# Fitting an antibody Fv to a surface of charges and aromatic rings

How does an antibody hold a surface where a lysine, several aspartates and a cluster of aromatic rings lie side by side, mostly on loops? Charges need partners to compensate for lost water, while rings need close nonpolar cover. That was the problem posed by our target, an SH3 domain-containing protein from Chromobacteriaceae.

Here is the target: MKWPVLLTGLLIMTACTPTVKKVVATKQVDIYKEPIDGTSELAFTVQAGDVCTFIDEQQNKVYLFKKVNCDGRLGWTPDWADFDG

And here is the starting Fv: VH: EVQLVESGGGLVQPGGSLRLSCAASGFTFSDFFMNWVRQAPGKGLEWVGEIRNKAGSYTTHYAESVKGRFTISRDDSKNSLYLQMNSLKTEDTAVYYCARDSLLISVRGGYIEPEMPWGQGTTVTVSS VL: DIVMTQTPLSLSVTPGQPASISCKSSQSLVANRGEILLNWVLQKPGQSPQRLIYELSNRASGVPDRFSGSGSGTDFTLKISRVEAEDVGVYYCMQDLDGLTFGQGTKLEIK

In silico complex, binder last:
Amino acid sequence: MKWPVLLTGLLIMTACTPTVKKVVATKQVDIYKEPIDGTSELAFTVQAGDVCTFIDEQQNKVYLFKKVNCDGRLGWTPDWADFDG
Amino acid sequence: EVQLVESGGGLVQPGGSLRLSCAASGFTFSDFFMNWVRQAPGKGLEWVGEIRNKAGSYTTHYAESVKGRFTISRDDSKNSLYLQMNSLKTEDTAVYYCARDSLLISVRGGYIEPEMPWGQGTTVTVSS
Amino acid sequence: DIVMTQTPLSLSVTPGQPASISCKSSQSLVANRGEILLNWVLQKPGQSPQRLIYELSNRASGVPDRFSGSGSGTDFTLKISRVEAEDVGVYYCMQDLDGLTFGQGTKLEIK
Repeated sequence: MKWPVLLTGLLIMTACTPTVKKVVATKQVDIYKEPIDGTSELAFTVQAGDVCTFIDEQQNKVYLFKKVNCDGRLGWTPDWADFDG
Repeated sequence: EVQLVESGGGLVQPGGSLRLSCAASGFTFSDFFMNWVRQAPGKGLEWVGEIRNKAGSYTTHYAESVKGRFTISRDDSKNSLYLQMNSLKTEDTAVYYCARDSLLISVRGGYIEPEMPWGQGTTVTVSS
Repeated sequence: DIVMTQTPLSLSVTPGQPASISCKSSQSLVANRGEILLNWVLQKPGQSPQRLIYELSNRASGVPDRFSGSGSGTDFTLKISRVEAEDVGVYYCMQDLDGLTFGQGTKLEIK
């Protein structure tokens, strides 16, 4: 049956990821497709008041990037200081 | 006081091996990427490679001139950076410096560590 | 592979006079948020290198204000408003956006 796979997927996600925290954008924030210090393609933009979760991070030479989930949309931002948790 | 002290330099024949060390003190070593930079006699500065910290997945990157022959490693518990040099050539003759990277430039989306400390260097001579 | 090209490679200056060193990068040094990852490094005779300027125009701690950095696009300049005897050494531009790469160096001498 199909739903043991679904429950396993959910358990794997919660067991394999860091503590997930909800955050609220304090201004317009650009979210990028890739966690790259230089020029990067925009994935989407969030507005002040939009709710996201930080789900991963990557430390690069210039920036610390946070991976966000904003209502199911995924991307990376170096502007994590523009969110309130 | 931030200090970086290189050691392990010496005279070695072509084809030989040598291991350099860099002892760090006065800062949280595990927060930073680290670099090796060398300077051949009478020449300019040449980047050798980098090693990132745990947050950077300990990845290493090398200049093409040393790739496949040199290996950078670190031991955060000993505040130490290492350079293993194999298959040495006469053109590897240089003073070797360790240098702290400016990894924290963007901790707050643009914040920078204003210092990039360098050690005083250790001399490697590759000669018959 | 970002290539840094300096001019001149040697500079002889009368004390009290200005000096200017040019650097060109083969690629943009602009990070995602607009920071320009161009540095100037000085190696005085018999000493280890030291960073003078970071992020295009910011002086490192203890660097006199006669040193200034500027630039736009891929063209960068270090200026010394009044050269002093203690300024002798080799000046390198250096990028730290992708690895570290140095210009060839400019040897500054007092005439």

Every structure and outcome I will describe was computed, with variants judged by interface scores and no experiment. H: and L: mark the binder's heavy and light chains, each numbered sequentially, and target residues have no prefix. Each variant was built on and compared with the best design so far, the parent.

## H:D101->E

Let us begin in CDR-H3, where H:D101->E left predicted binding essentially unchanged. The aspartate formed a salt bridge with K61. The longer glutamate kept it and added some packing, to no evident benefit, so the aspartate stayed.

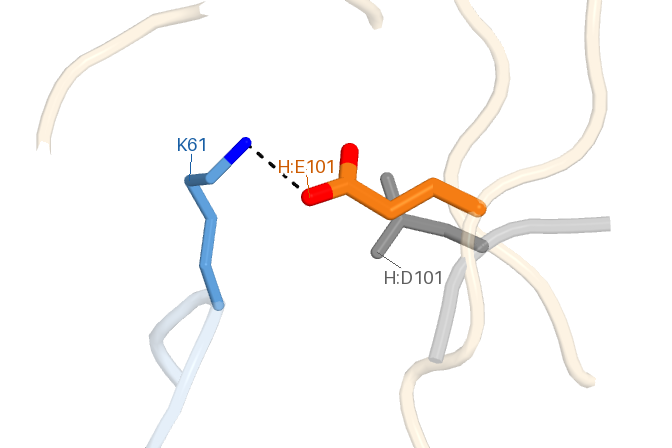
H:D101->E beside K61, with the old side chain gray, the new one orange and the target blue. Each close-up shows one of several predicted models, with close polar atoms joined by dashes; only those that persist from model to model count as bonds in the text.

## H:F33->H and L:R33->F

Together, H:F33->H and L:R33->F underperformed in silico. In the parent, H:F33 of CDR-H1 lay against Q59, N60 and K61, while L:R33 of CDR-L1 touched Y63 and P78 and paired with D79. The variant could not be placed reliably, so I cannot say which contacts gave way.

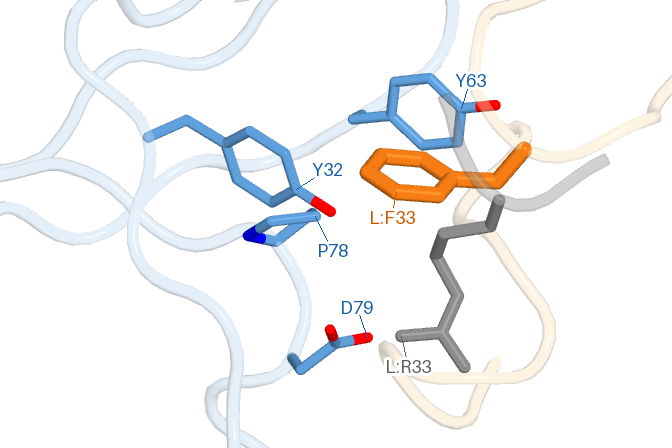
L:R33->F with Y32, Y63, P78 and D79.

## L:A31->I

With L:A31->I in CDR-L1, predicted binding was reduced. The alanine had rested against Y63. A branched side chain may have been too bulky there, though no dependable model emerged to show it.

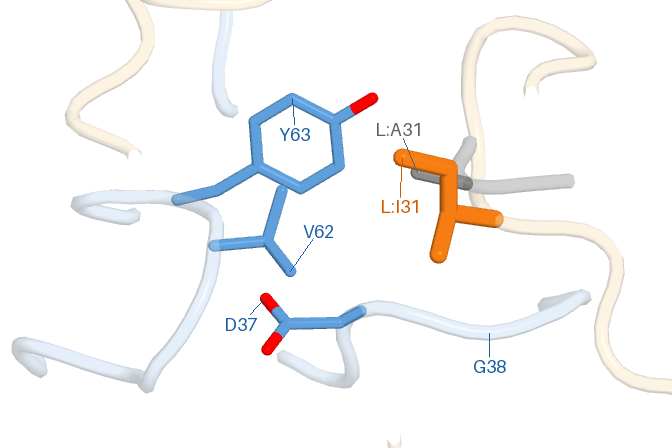
L:A31->I near D37, G38, V62 and Y63.

## H:S106->D

H:S106->D in CDR-H3 was about level by the score and was not kept. Serine grazed V62, Y63 and W80, and aspartate only W80. A backbone hydrogen bond appeared between H:A55 and Q59, without net advantage.

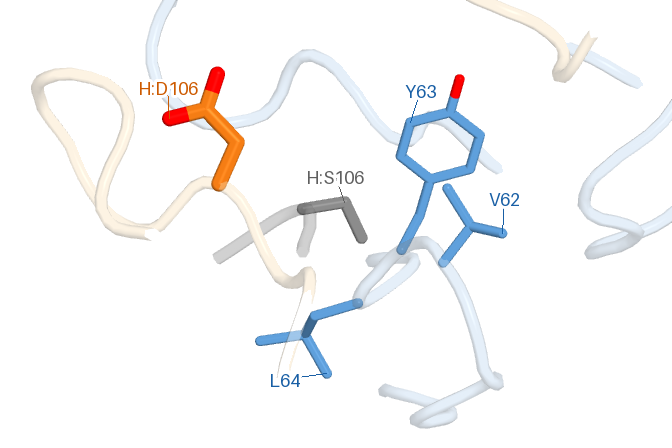
H:S106->D near V62, Y63 and L64.

## H:A55->T and L:G99->V

The pair H:A55->T and L:G99->V outperformed in silico and became the parent. In CDR-H2, threonine leaned on Q59 as alanine had. In CDR-L3, valine gave up glycine's backbone hydrogen bond to K61 and merely brushed it. These contacts did not explain the gain, and neither substitution was tested alone.

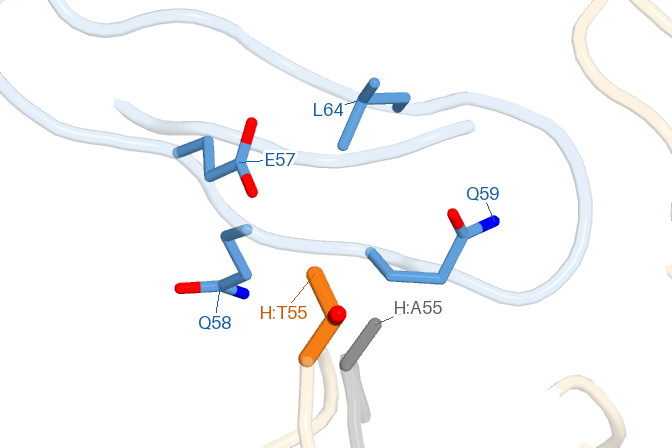
H:A55->T with E57, Q58, Q59 and L64.

## L:A31->W and L:N32->H

Predicted binding was sharply reduced by L:A31->W with L:N32->H. Both original CDR-L1 residues touched Y63, and L:N32 also met Y32 and made backbone hydrogen bonds with D37 and Y63. Two new rings plausibly crowded this loop, but the modelled arrangement was too uncertain to tell.

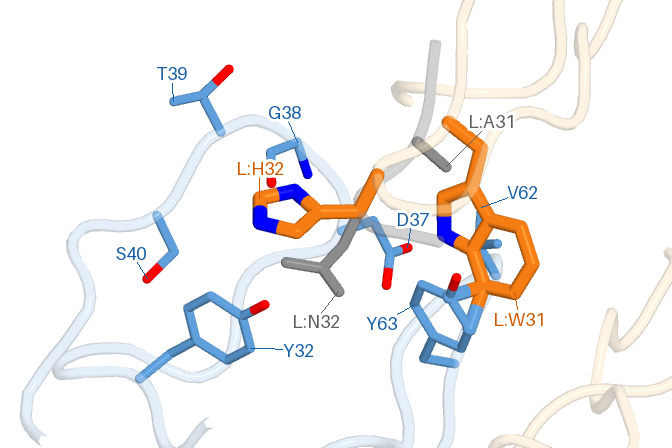
L:A31->W and L:N32->H amid Y32, D37, V62 and Y63.

## H:V107->A and L:R33->H

The variant with H:V107->A and L:R33->H was inferior by the score. The CDR-H3 contact shifted from A81 to W80. Histidine still met Y63 and P78, but offered D79 a hydrogen bond in place of a salt bridge. Nearby, L:N32 left Y32 and bonded to the I36 backbone. The lost charge pair was one plausible cause among several.

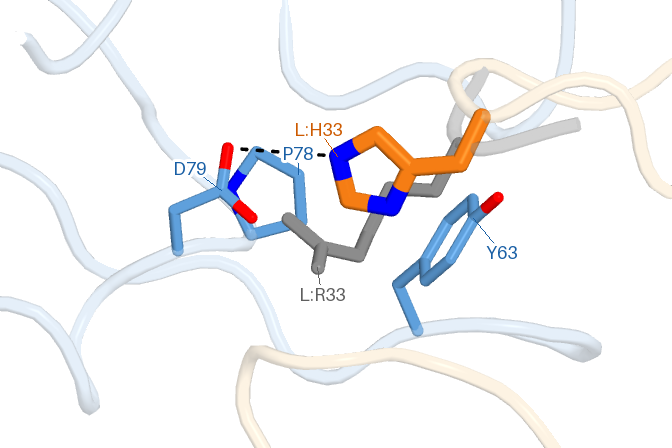
L:R33->H with Y63, P78 and D79.

## L:L37->F and L:V99->I

L:L37->F and L:V99->I, both enlargements, reduced predicted binding. Phenylalanine in CDR-L1 sat against V62 as leucine had, and isoleucine, like valine, only skimmed K61. The contacts left the loss unexplained.

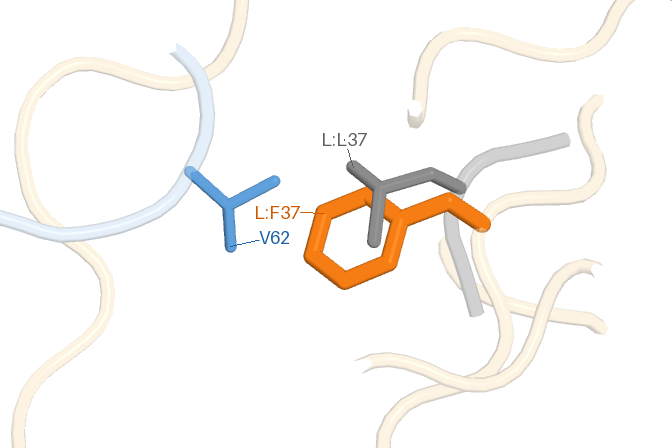
L:L37->F beside V62.

## H:R108->V, L:N32->S and L:L97->V

Combining H:R108->V, L:N32->S and L:L97->V proved far inferior by the score. In the parent, H:R108 of CDR-H3 paired with D82, albeit near the like-charged K27. L:N32 lay against Y32 and Y63, and L:L97 of CDR-L3 against D37. Shorter side chains may have fallen short of these partners, but there was no trustworthy structure to check.

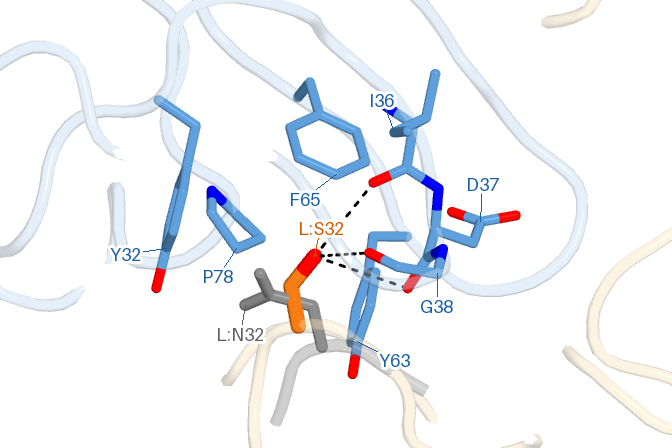
L:N32->S among Y32, D37, Y63 and F65.

## H:G56->T, H:L104->I and L:R33->N

H:G56->T, H:L104->I and L:R33->N together underperformed badly in silico, and their binding geometry remained unresolved. H:G56 in CDR-H2 had only grazed Q59, and H:L104 in CDR-H3 had lightly met Q59, V62 and Y63. L:R33, with its salt bridge, seemingly had the most to lose.

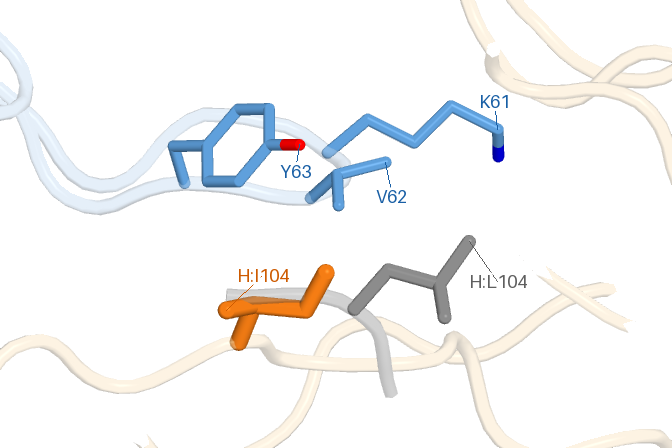
H:L104->I near K61, V62 and Y63.

## H:S106->W and L:R33->F

Predicted binding was reduced with H:S106->W and L:R33->F. Despite its size, tryptophan only brushed P78 and W80. Phenylalanine reached Y32, Y63 and P78 but could not pair with D79, which H:R108 now touched. Meanwhile L:N32 lost its packing on both tyrosines, so the new ring may have displaced its neighbour.

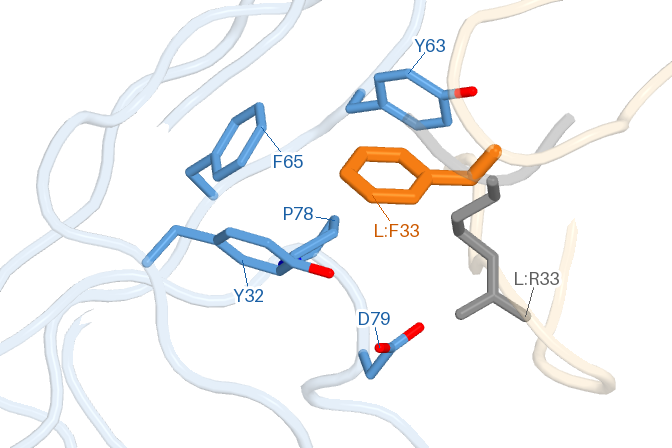
L:R33->F with Y32, Y63, F65, P78 and D79.

## L:N32->V

On its own, L:N32->V improved predicted binding, and it was carried forward. Valine kept the packing on Y32 and Y63 and the backbone hydrogen bond with D37, losing the one to Y63. I would infer that these rings preferred a compact nonpolar neighbour to an amide, which is costly to take out of water.

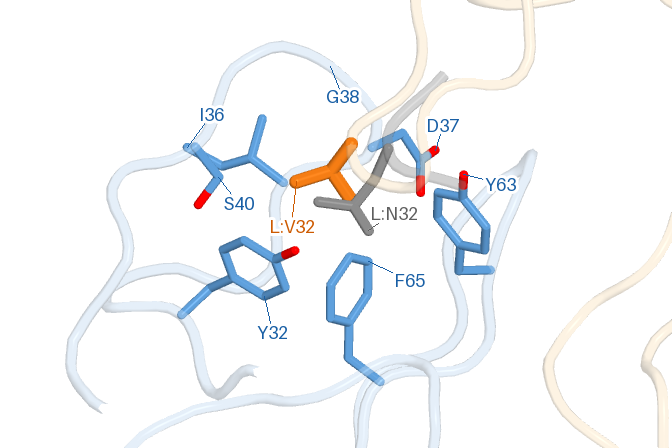
L:N32->V among Y32, D37, Y63 and F65.

## L:V30->N and L:V32->G

L:V30->N with L:V32->G, both in CDR-L1, was greatly inferior by the score. Asparagine lost a faint contact with G38. Glycine lost Y32 and the D37 hydrogen bond, and scarcely reached Y63. L:L97 also left D37, although H:T55 gained a backbone bond with Q59. Removing a side chain probably cost packing and loosened the loop.

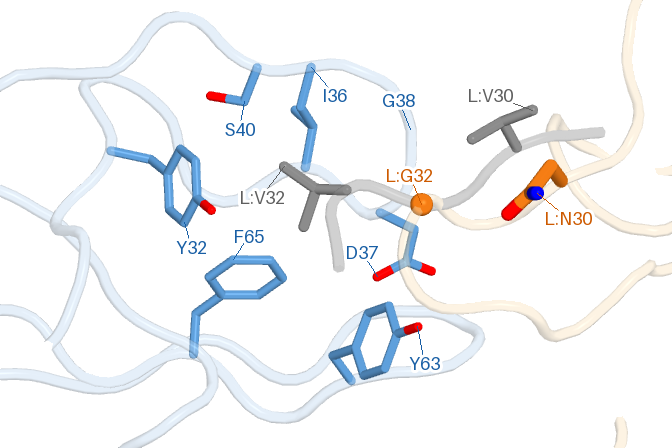
L:V30->N and L:V32->G near Y32, D37, G38 and Y63.

## H:R52->Q and L:V32->S

A large reduction in predicted binding followed H:R52->Q and L:V32->S. In CDR-H2, arginine had skimmed Q59, N60 and K61, whereas glutamine made no lasting contact. Serine preserved the D37 backbone bond but covered neither tyrosine, suggesting that this bond alone was not enough.

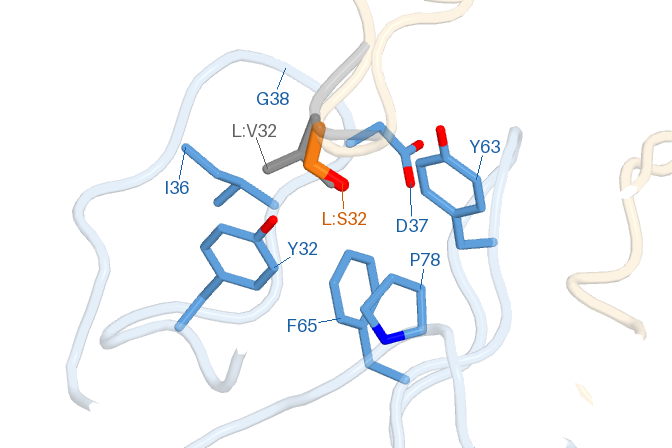
L:V32->S with Y32, D37, Y63 and F65.

## H:G109->P and L:R33->N

The combination of H:G109->P and L:R33->N underperformed by a wide margin in silico. Proline in CDR-H3 met P78, W80 and A81, where glycine had held nothing. Asparagine kept Y63 but lost P78 and the D79 salt bridge, and L:E35 stopped packing against Y63. Those losses may have outweighed the new contacts, or proline may have strained its loop.

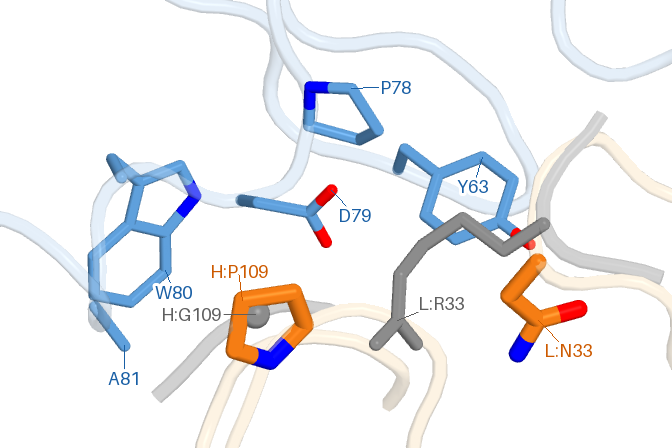
H:G109->P and L:R33->N with Y63, P78, D79, W80 and A81.

## H:R52->F, H:L103->F and H:Y111->F

The variant carrying H:R52->F, H:L103->F and H:Y111->F was superior by the score and became the parent. H:F52 settled against N60 and K61, which arginine had only grazed. In CDR-H3, H:F103 covered K61 and V62, where leucine had made no consistent contact. Neither H:Y111 nor H:F111 steadily engaged the target, and L:E35 lost its packing on Y63.

Rings suit the hydrocarbon stem of a lysine, and removing a positive charge near K61 may also have helped. Since the substitutions came together, none earned the credit alone.

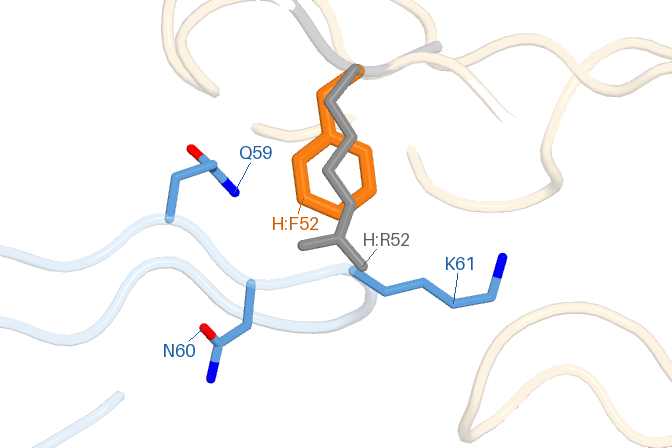
H:R52->F beside Q59, N60 and K61.

## L:V32->M

L:V32->M reduced predicted binding. In this parent, valine touched Y32, Y63 and F65. Methionine kept those and the D37 bond, adding S40, P78 and a backbone hydrogen bond to Y63. The contacts did not account for the loss, though confining a long, flexible side chain may have carried a cost.

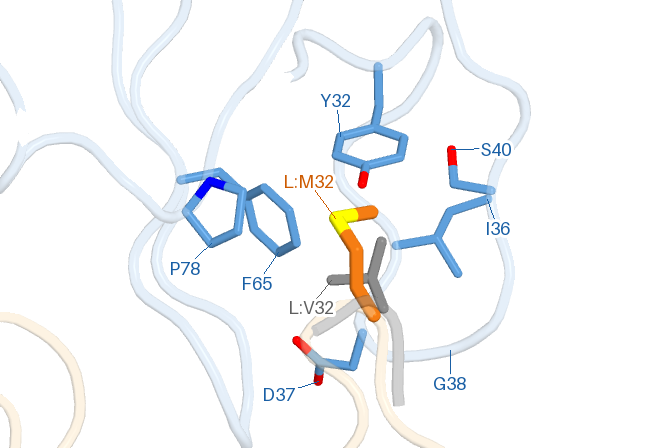
L:V32->M among Y32, D37, S40, F65 and P78.

## The resulting design and what the target wanted

The best design overall carried H:A55->T, L:G99->V, L:N32->V, H:R52->F, H:L103->F and H:Y111->F. It was far superior to the start by the score, and its interface was predicted with confidence.

Here is its sequence: VH: EVQLVESGGGLVQPGGSLRLSCAASGFTFSDFFMNWVRQAPGKGLEWVGEIFNKTGSYTTHYAESVKGRFTISRDDSKNSLYLQMNSLKTEDTAVYYCARDSFLISVRGGFIEPEMPWGQGTTVTVSS VL: DIVMTQTPLSLSVTPGQPASISCKSSQSLVAVRGEILLNWVLQKPGQSPQRLIYELSNRASGVPDRFSGSGSGTDFTLKISRVEAEDVGVYYCMQDLDVLTFGQGTKLEIK

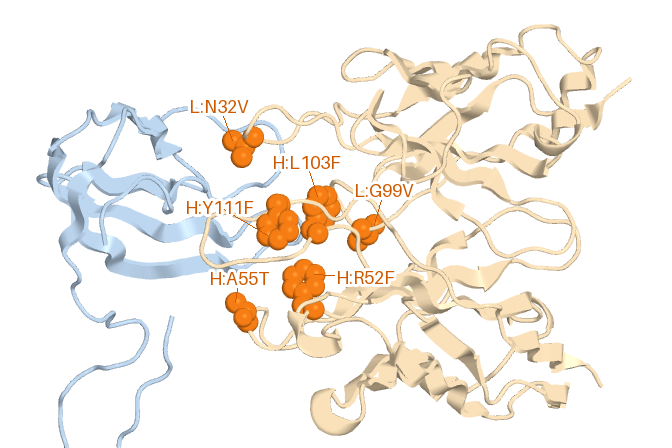
The whole complex, with the target pale blue, the binder pale orange and side chains that differ from the start as orange spheres.

So what should you take away? Around K61, the predictions favored carboxylates for the charge and aromatic rings for packing. H:E50 and H:D101 supplied the salt bridges, with glutamate tolerated at the latter, while H:F33, H:F52 and H:F103 supplied the rings. Alongside, H:T55 and H:I105 met Q59, and L:L37 met V62.

Around Y63, they favored a small L:A31, a compact nonpolar L:V32 with its backbone bonded to D37, and a long, positive L:R33 reaching D79. L:E35 added a hydrogen bond to Y63, L:L97 covered D37 and G38, and H:V107 rested on W80.

The predictions argued against extra bulk at L:A31 and against a tiny, polar or long replacement for L:V32. Every variant lacking L:R33 also fared worse, though each carried other substitutions. Above all, touching more of the target was no guarantee of better predicted binding.